# Mutating a nanobody against a stress-response A/B barrel protein

Target, a stress-response A/B barrel domain-containing protein from leotiomyceta: MPVYHVALFKLKPDADPNRICLWQELAHAMVGKVPGLLDLQAGPPLDFTARLAKGFDMGVVVLLDYVESLATMFTHPSHDQVHELYQEVCEDGSTVGYDIEF

Starting nanobody: QWQLVESGGGLVQAGGSLRLSCTASGFTVSDNFMAWYRQTAGNEREWVAFIFINGSLRYAKSVKGRFTISRDNAKNTVYLQMNSLKPEDTAVYYCATFGEDEKGYARFHWGQGTPVTVSS

The two are predicted to dock like this:
């Protein structure tokens, strides 16, 4: 059963936009490197519905072929760089994760 | 503090069996995803077996039918029963669970590992 891995992030007020951009670029680059990671999209709230974002500044949606691939993504070397940038630019205690198996 | 302690590794002949144990402290194994991984020298850790909170199981293709993951909630322990062992099963075996980092996102917790050597 495939999985959508969904995460919402709040950015530090003083986070460097270039580091946020690099974070997104490296996250997209995991596609093709992590086995079973089929697609990844990341971005700020859509303008039309931004009032619904509840203070979150960045959303990430990942499509994986199986739940095993999600565990593989978290332990893959390409994810280490993404994680390091995430820790640099994001507020403490603010990240929400919500995963859907379908 | 979350801790995982593996035991039961050792030297065994091909075709033999071995049972690994992983005792958890700081959290309850039945409330968490639990996993066995293994690592050979110079290679990345690879998943071996998962047990999910609801009790469903997953196995890597290379071990399916030979290895069994289970848990004993009263002992807060996860097991890996390894049967029909092959020399290619030689590795350091790690117990793992999934937790949360200080930002609220994913973090894997690992034990120290227990070495298994399968001789031909």
């Amino acid at each position: 059963m495939p999985v959508y891995h969904v995460a919402l992030f709040k950015l530090k007020p003083d986070a460097d936009p270039n580091r946020i951009c690099l974070w997104q670029e490296l996250a997209h680059a995991m596609v093709g490197k992590v086995p079973g990671l089929l697609d990844l999209q990341a971005g700020p709230p859509l303008d039309f519905t931004a009032r619904l974002a509840k203070g979150f500044d960045m959303g990430v949606v990942v499509l994986l072929d199986y739940v095993e691939s999600l565990a593989t993504m978290f332990t893959h070397p390409s994810h280490d760089q993404v994680h390091e940038l995430y820790q640099e630019v994001c507020e403490d205690g603010s990240t929400v994760g919500y995963d859907i198996e379908f | 503090q979350w801790q995982l302690v593996e035991s039961g590794g050792g030297l065994v002949q091909a075709g033999g069996s071995l049972r690994l144990s992983c005792t958890a402290s700081g959290f309850t194994v039945s409330d968490n995803f639990m996993a066995w991984y293994r690592q050979t020298a110079g290679n990345e850790r690879e998943w071996v077996a998962f047990i999910f909170i609801n009790g469903s199981l997953r196995y890597a293709k290379s071990v399916k039918g030979r290895f069994t993951i289970s848990r004993d909630n009263a002992k807060n322990t996860v097991y890996l029963q390894m049967n029909s062992l092959k020399p290619e099963d030689t590795a350091v075996y790690y117990c793992a669970t999934f937790g949360e980092d200080e930002k609220g996102y994913a973090r894997f917790h690992w034990g120290q590992g227990t070495p298994v050597t399968v001789s031909s």

The site combines a helical surface of the target, from Val67 to Gln87, with the strand residues His5, Ala7 and Phe9 and a loop from Cys90 to Thr95. The nanobody's CDR2 and framework meet the stretch from Val67 to Pro77, while CDR3 reaches Phe74, Tyr86, the strand and the loop. Numbering is sequential along each chain and follows no antibody scheme.

All structures and binding outcomes here are computed, and none is measured. Each variant mutates the template, meaning the best nanobody so far.

## 1. Phe98→Ile

With Phe98→Ile in CDR3, predicted affinity increases. The phenylalanine rests against target Phe74, whereas isoleucine only grazes it. Reduced contact does not itself explain the gain, though a smaller hydrophobic side chain may let the loop settle more comfortably. This variant becomes the template.

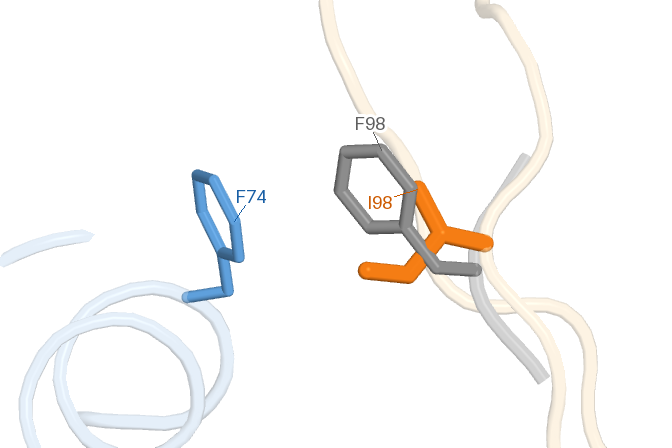
Phe98→Ile beside target Phe74, with the old side chain in gray, the new one in orange and the target in blue. Here and below, any dashes link polar atoms that lie close in one sampled model; the discussion ignores those that don't recur across predictions.

## 2. Phe52→Tyr/Asp101→Thr

The Phe52→Tyr/Asp101→Thr variant is predicted to bind far worse. In the template, Phe52 of CDR2 lies against target Val67, and Asp101 of CDR3 hydrogen-bonds to target His83 and Tyr86. The variant has no reliable placement on the target. Losing the carboxylate is a plausible cause, but the added hydroxyl at position 52 may also contribute.

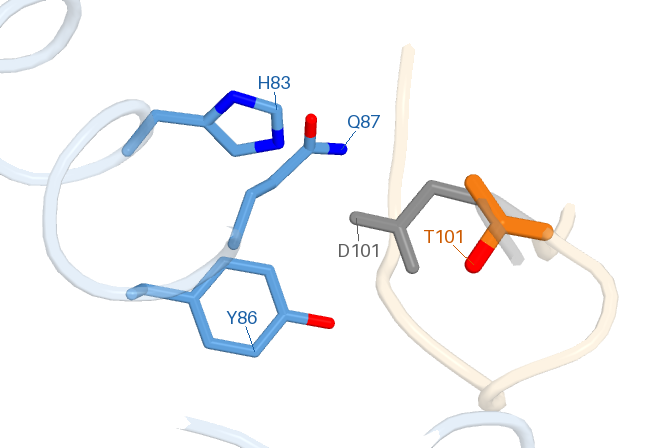
Asp101→Thr near target His83, Tyr86 and Gln87, with the variant laid onto the template's pose.

## 3. Arg58→Phe/Tyr105→Ser

Predicted affinity decreases sharply with Arg58→Phe/Tyr105→Ser. Arg58 of CDR2 forms a salt bridge with target Glu68, while Tyr105 of CDR3 nestles among target His5, Ala7, Phe9, Phe74, Tyr86 and Thr95. No dependable bound structure emerges, perhaps because phenylalanine cannot supply the charge and serine cannot fill the pocket.

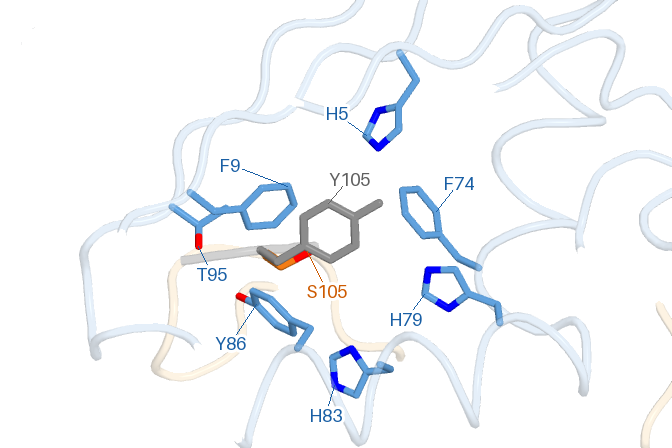
Tyr105→Ser among target residues including His5, Phe9, Phe74 and Tyr86.

## 4. Phe50→Tyr

Phe50→Tyr in CDR2 makes the modelled interface deteriorate. Both rings sit against target Glu68 and Ala71, and the hydroxyl gains no hydrogen bond to the target. Elsewhere, framework Glu44 loses contact with target Pro77, which may reflect a small adjustment to accommodate the polar group.

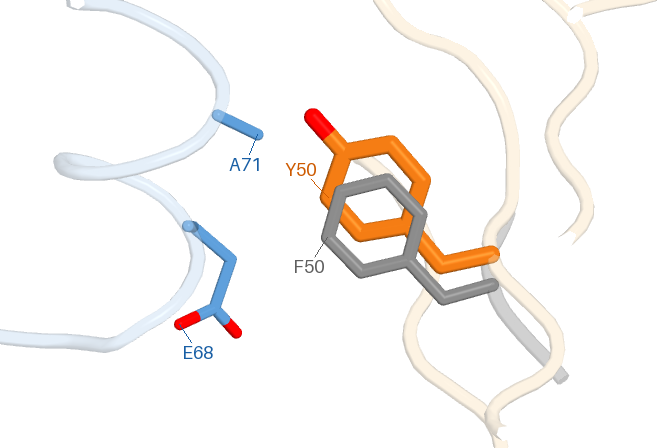
Phe50→Tyr beside target Glu68 and Ala71.

## 5. Phe33→Leu/Ile98→Phe

With Phe33→Leu/Ile98→Phe, the nanobody is predicted to bind much worse. Position 33 in CDR1 has no persistent target contact with either side chain. The restored Phe98 leans on target Phe74, and binder Lys103 and Tyr105 gain contacts, but Asp101 loses its hold on target His83 and Tyr86. The reversion undoes an earlier gain, and Leu33 may also change how CDR3 is supported.

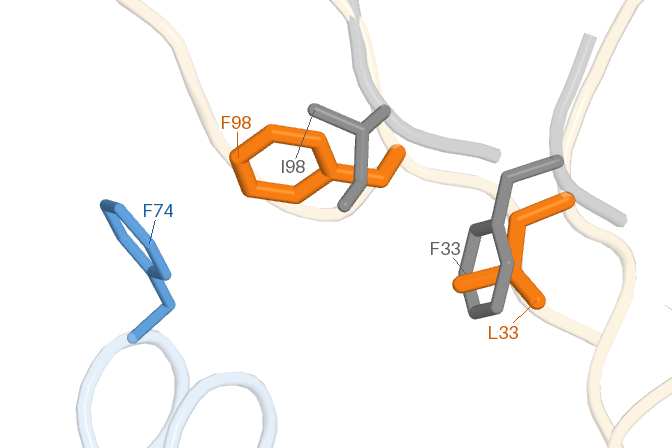
Phe33→Leu/Ile98→Phe, shown with target Phe74.

## 6. Asp101→Leu/Lys103→Asn

Asp101→Leu/Lys103→Asn brings a large decrease in predicted affinity. The template's Lys103, in CDR3, forms a salt bridge with target Asp92 and hydrogen-bonds to the backbone of Gln87 and Cys90. Asparagine is shorter and neutral, and leucine cannot reproduce the side-chain hydrogen bonds of Asp101. Either loss could explain why the variant cannot be placed with confidence.

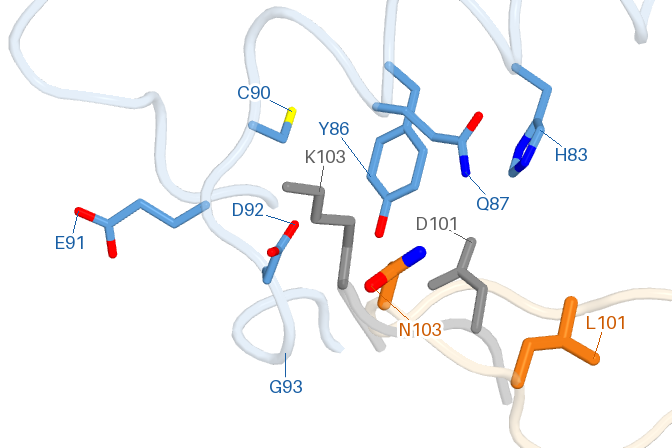
Asp101→Leu/Lys103→Asn near target His83, Tyr86, Gln87 and Cys90 through Gly93.

## 7. Ile98→Asn/Glu102→Tyr

The modelled interface deteriorates severely with Ile98→Asn/Glu102→Tyr. In the template, Ile98 brushes target Phe74, and Glu102 of CDR3 shares a backbone hydrogen bond with target Gly93. The variant's binding geometry is uncertain. A polar amide may suit Phe74 poorly, or the bulky tyrosine may disturb the loop.

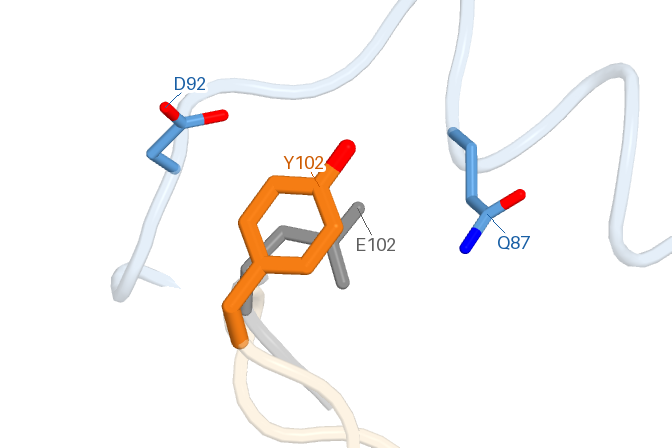
Glu102→Tyr near target Gln87 and Asp92.

## 8. Lys103→Tyr/Arg107→His

Lys103→Tyr/Arg107→His is predicted to bind far worse. Tyr103 keeps the backbone bonds to target Ser94 and Thr95 but loses the Asp92 salt bridge and the bond to Cys90. Binder Asp101 also stops packing against target Tyr86. Position 107 in CDR3 makes no lasting target contact before or after, although an indirect effect remains possible.

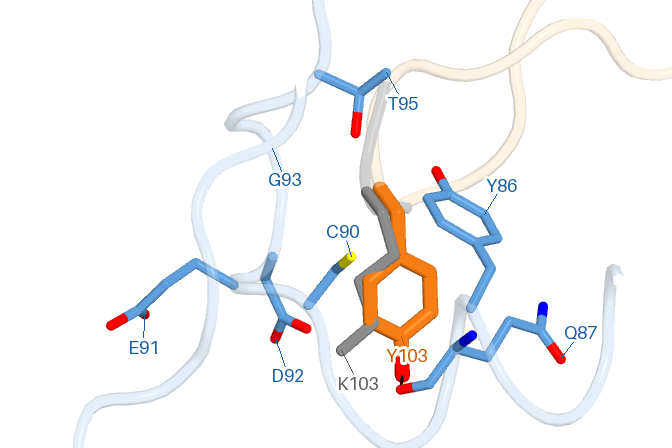
Lys103→Tyr among target residues including Tyr86, Cys90, Asp92 and Thr95.

## 9. Arg58→Gln/Tyr105→Arg

With Arg58→Gln/Tyr105→Arg, predicted affinity decreases steeply. Glutamine removes the charge that pairs with target Glu68, and arginine brings a charge to the largely hydrophobic pocket that holds binder Tyr105. Both look unfavorable, but no trustworthy complex is obtained and their effects cannot be separated.

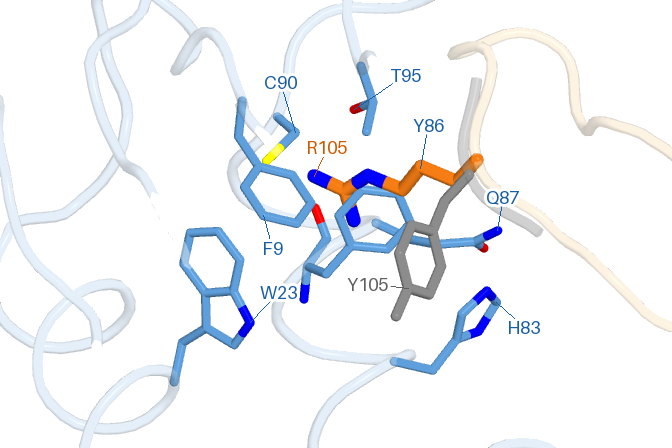
Tyr105→Arg laid onto the template's pose, with target residues including Phe9, Trp23, His83 and Tyr86.

## 10. Ile98→Leu/Glu100→Ala

The modelled interface improves with Ile98→Leu/Glu100→Ala. Leucine packs against target Phe74, which isoleucine only skims, while position 100 in CDR3 has no consistent target contact in either form. Leucine's shape may fit better, but removing the glutamate could also help the loop. Both mutations carry forward in the new template.

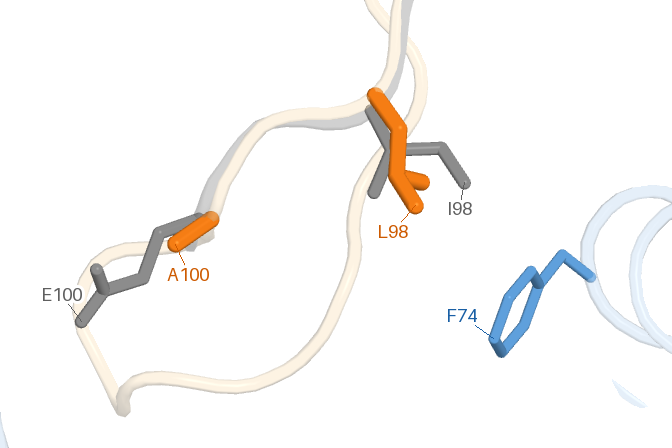
Ile98→Leu/Glu100→Ala, shown with target Phe74.

## 11. Lys103→Asn

On its own, Lys103→Asn greatly decreases predicted affinity. Asparagine retains hydrogen bonds to target Cys90, Ser94 and Thr95 and adds one to the Glu91 backbone, but gives up the Asp92 salt bridge and the packing against Gln87. Neutral hydrogen bonds apparently cannot replace lysine's charge and reach.

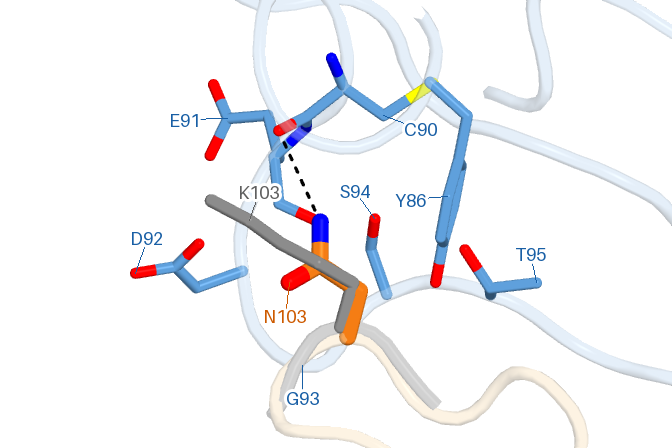
Lys103→Asn beside target Tyr86 and Cys90 through Thr95.

## 12. Tyr105→Phe

The Tyr105→Phe variant is predicted to bind worse. The ring keeps the same neighbors and the backbone still bonds to target Tyr86, but the hydrogen bond to target His5 disappears. This suggests that the hydroxyl is useful because it has a polar partner within a mostly nonpolar pocket.

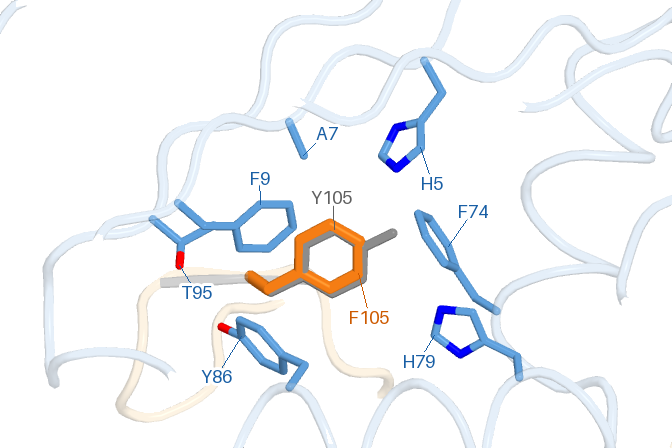
Tyr105→Phe among target residues including His5, Ala7, Phe9, Phe74 and Tyr86.

## 13. Glu102→Gly/Gly104→Asp

Under Glu102→Gly/Gly104→Asp, the modelled interface deteriorates. The backbone bond at position 102 switches from target Gly93 to Tyr86, and position 104 trades faint contact with target Tyr86 and Thr95 for faint contact with His83. Binder Tyr37 and Lys103 gain contacts, but Asp101 loses both its partners. Moving the flexible glycine and the acidic side chain probably reshapes CDR3.

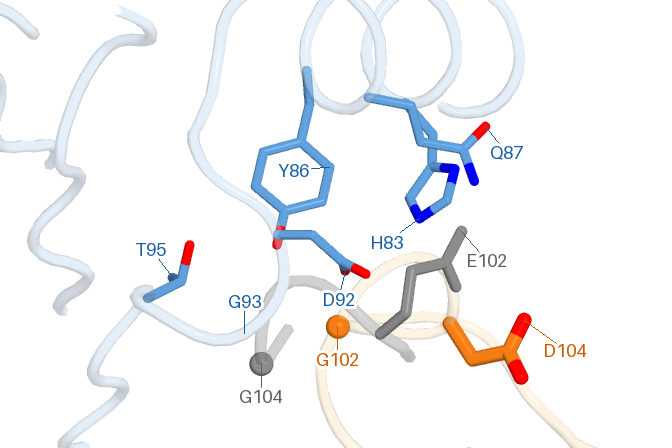
Glu102→Gly/Gly104→Asp near target residues including His83, Tyr86, Gly93 and Thr95.

## 14. Asp101→Glu

Predicted affinity decreases greatly with Asp101→Glu. Aspartate hydrogen-bonds to target His83 and Tyr86, whereas the glutamate variant finds no well-defined position on the target. Since the charge is unchanged, the extra methylene probably puts the carboxylate out of register.

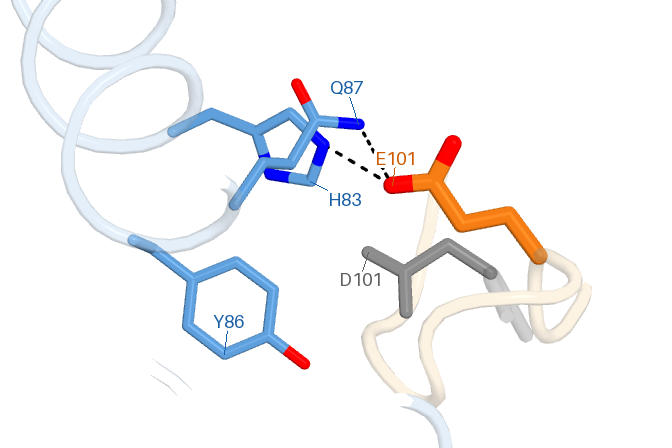
Asp101→Glu beside target His83, Tyr86 and Gln87.

## 15. Asp101→Val

Asp101→Val is predicted to bind much worse. Valine is compact, but its side chain cannot hydrogen-bond to target His83 or Tyr86, and the predicted complex is unreliable. Together with the glutamate result, this suggests that both length and polar chemistry matter here.

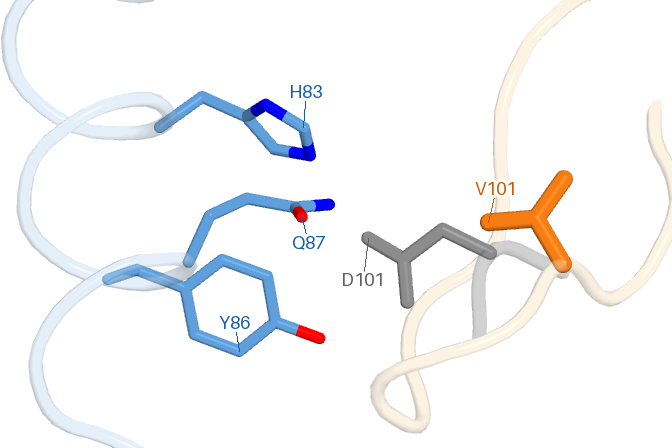
Asp101→Val near target His83, Tyr86 and Gln87, with the variant laid onto the template's pose.

## 16. Lys103→Tyr

With Lys103→Tyr alone, the modelled interface deteriorates severely. The ring adds packing against target Cys90 and Glu91 and bonds to the backbone of Gln87 instead of Cys90, but the Asp92 salt bridge is gone. As with asparagine, the missing positive charge is a likely cause.

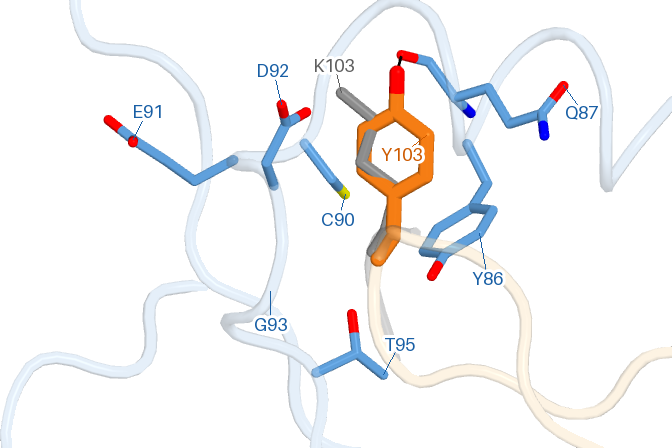
Lys103→Tyr among target residues including Gln87, Cys90, Glu91 and Asp92.

## 17. Glu102→Asp

Glu102→Asp leaves predicted affinity essentially unchanged. The backbone bond to target Gly93 persists, which may explain the tolerance. The shorter side chain brings its negative charge near target Asp92, while binder Lys103 gains contact with target Glu91. The template keeps Glu102.

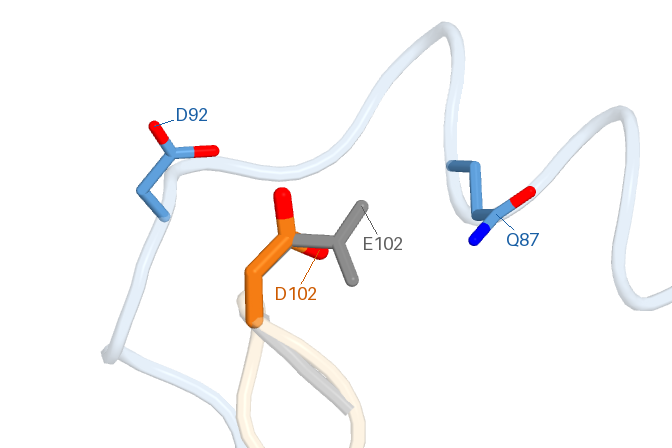
Glu102→Asp near target Gln87 and Asp92.

## 18. Leu98→Phe/Lys103→Asn

The Leu98→Phe/Lys103→Asn variant is predicted to bind far worse. Phe98 still meets target Phe74, but the nanobody shifts, leaving Asn103 with only a backbone bond to target Gly93. Binder Tyr105 gains contacts with target Gln87, Cys90 and Asp92, while Asp101 lets go of His83 and Tyr86. Lys103→Asn is already costly alone, and the larger ring may add to the displacement.

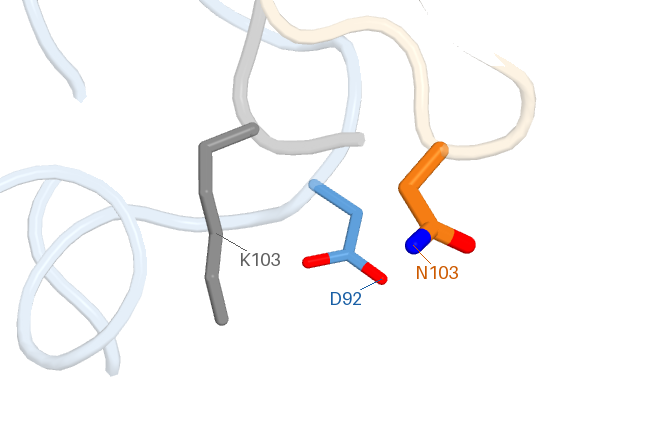
Lys103→Asn near target Asp92, with the template laid onto the variant's pose.

## The resulting design

Best design overall: QWQLVESGGGLVQAGGSLRLSCTASGFTVSDNFMAWYRQTAGNEREWVAFIFINGSLRYAKSVKGRFTISRDNAKNTVYLQMNSLKPEDTAVYYCATLGADEKGYARFHWGQGTPVTVSS

This nanobody comes from variant 10 and differs from the start by Phe98→Leu/Glu100→Ala. It is predicted to bind far better than the starting design, with moderate confidence in the modelled interface.

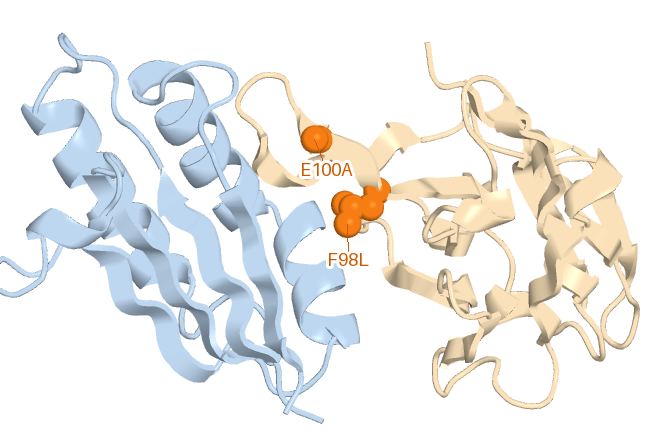
The final complex, with the target in pale blue, the nanobody in pale orange and the side chains of Phe98→Leu/Glu100→Ala as orange spheres.

## What this target wants from a binder

The predictions favor an interface carried by CDR3. They call for a short aspartate at binder position 101 to meet target His83 and Tyr86, and a long, positive lysine at 103 to reach target Asp92 while its backbone pairs with Ser94 and Thr95. At 105 they favor tyrosine, whose ring fills the pocket and whose hydroxyl reaches target His5. A medium aliphatic side chain suits position 98 beside target Phe74, with leucine doing best when accompanied by Ala100. Position 102 accepts either glutamate or aspartate.

Around this core, binder Phe50 is preferred over tyrosine. Phe52 and Arg58 complement target Val67 and Glu68, though neither is mutated alone. The predictions argue against lengthening or neutralizing Asp101, removing the charge of Lys103, stripping the hydroxyl from Tyr105 or returning phenylalanine to position 98. In these models, extra contacts elsewhere do not make up for losing the polar interactions of CDR3.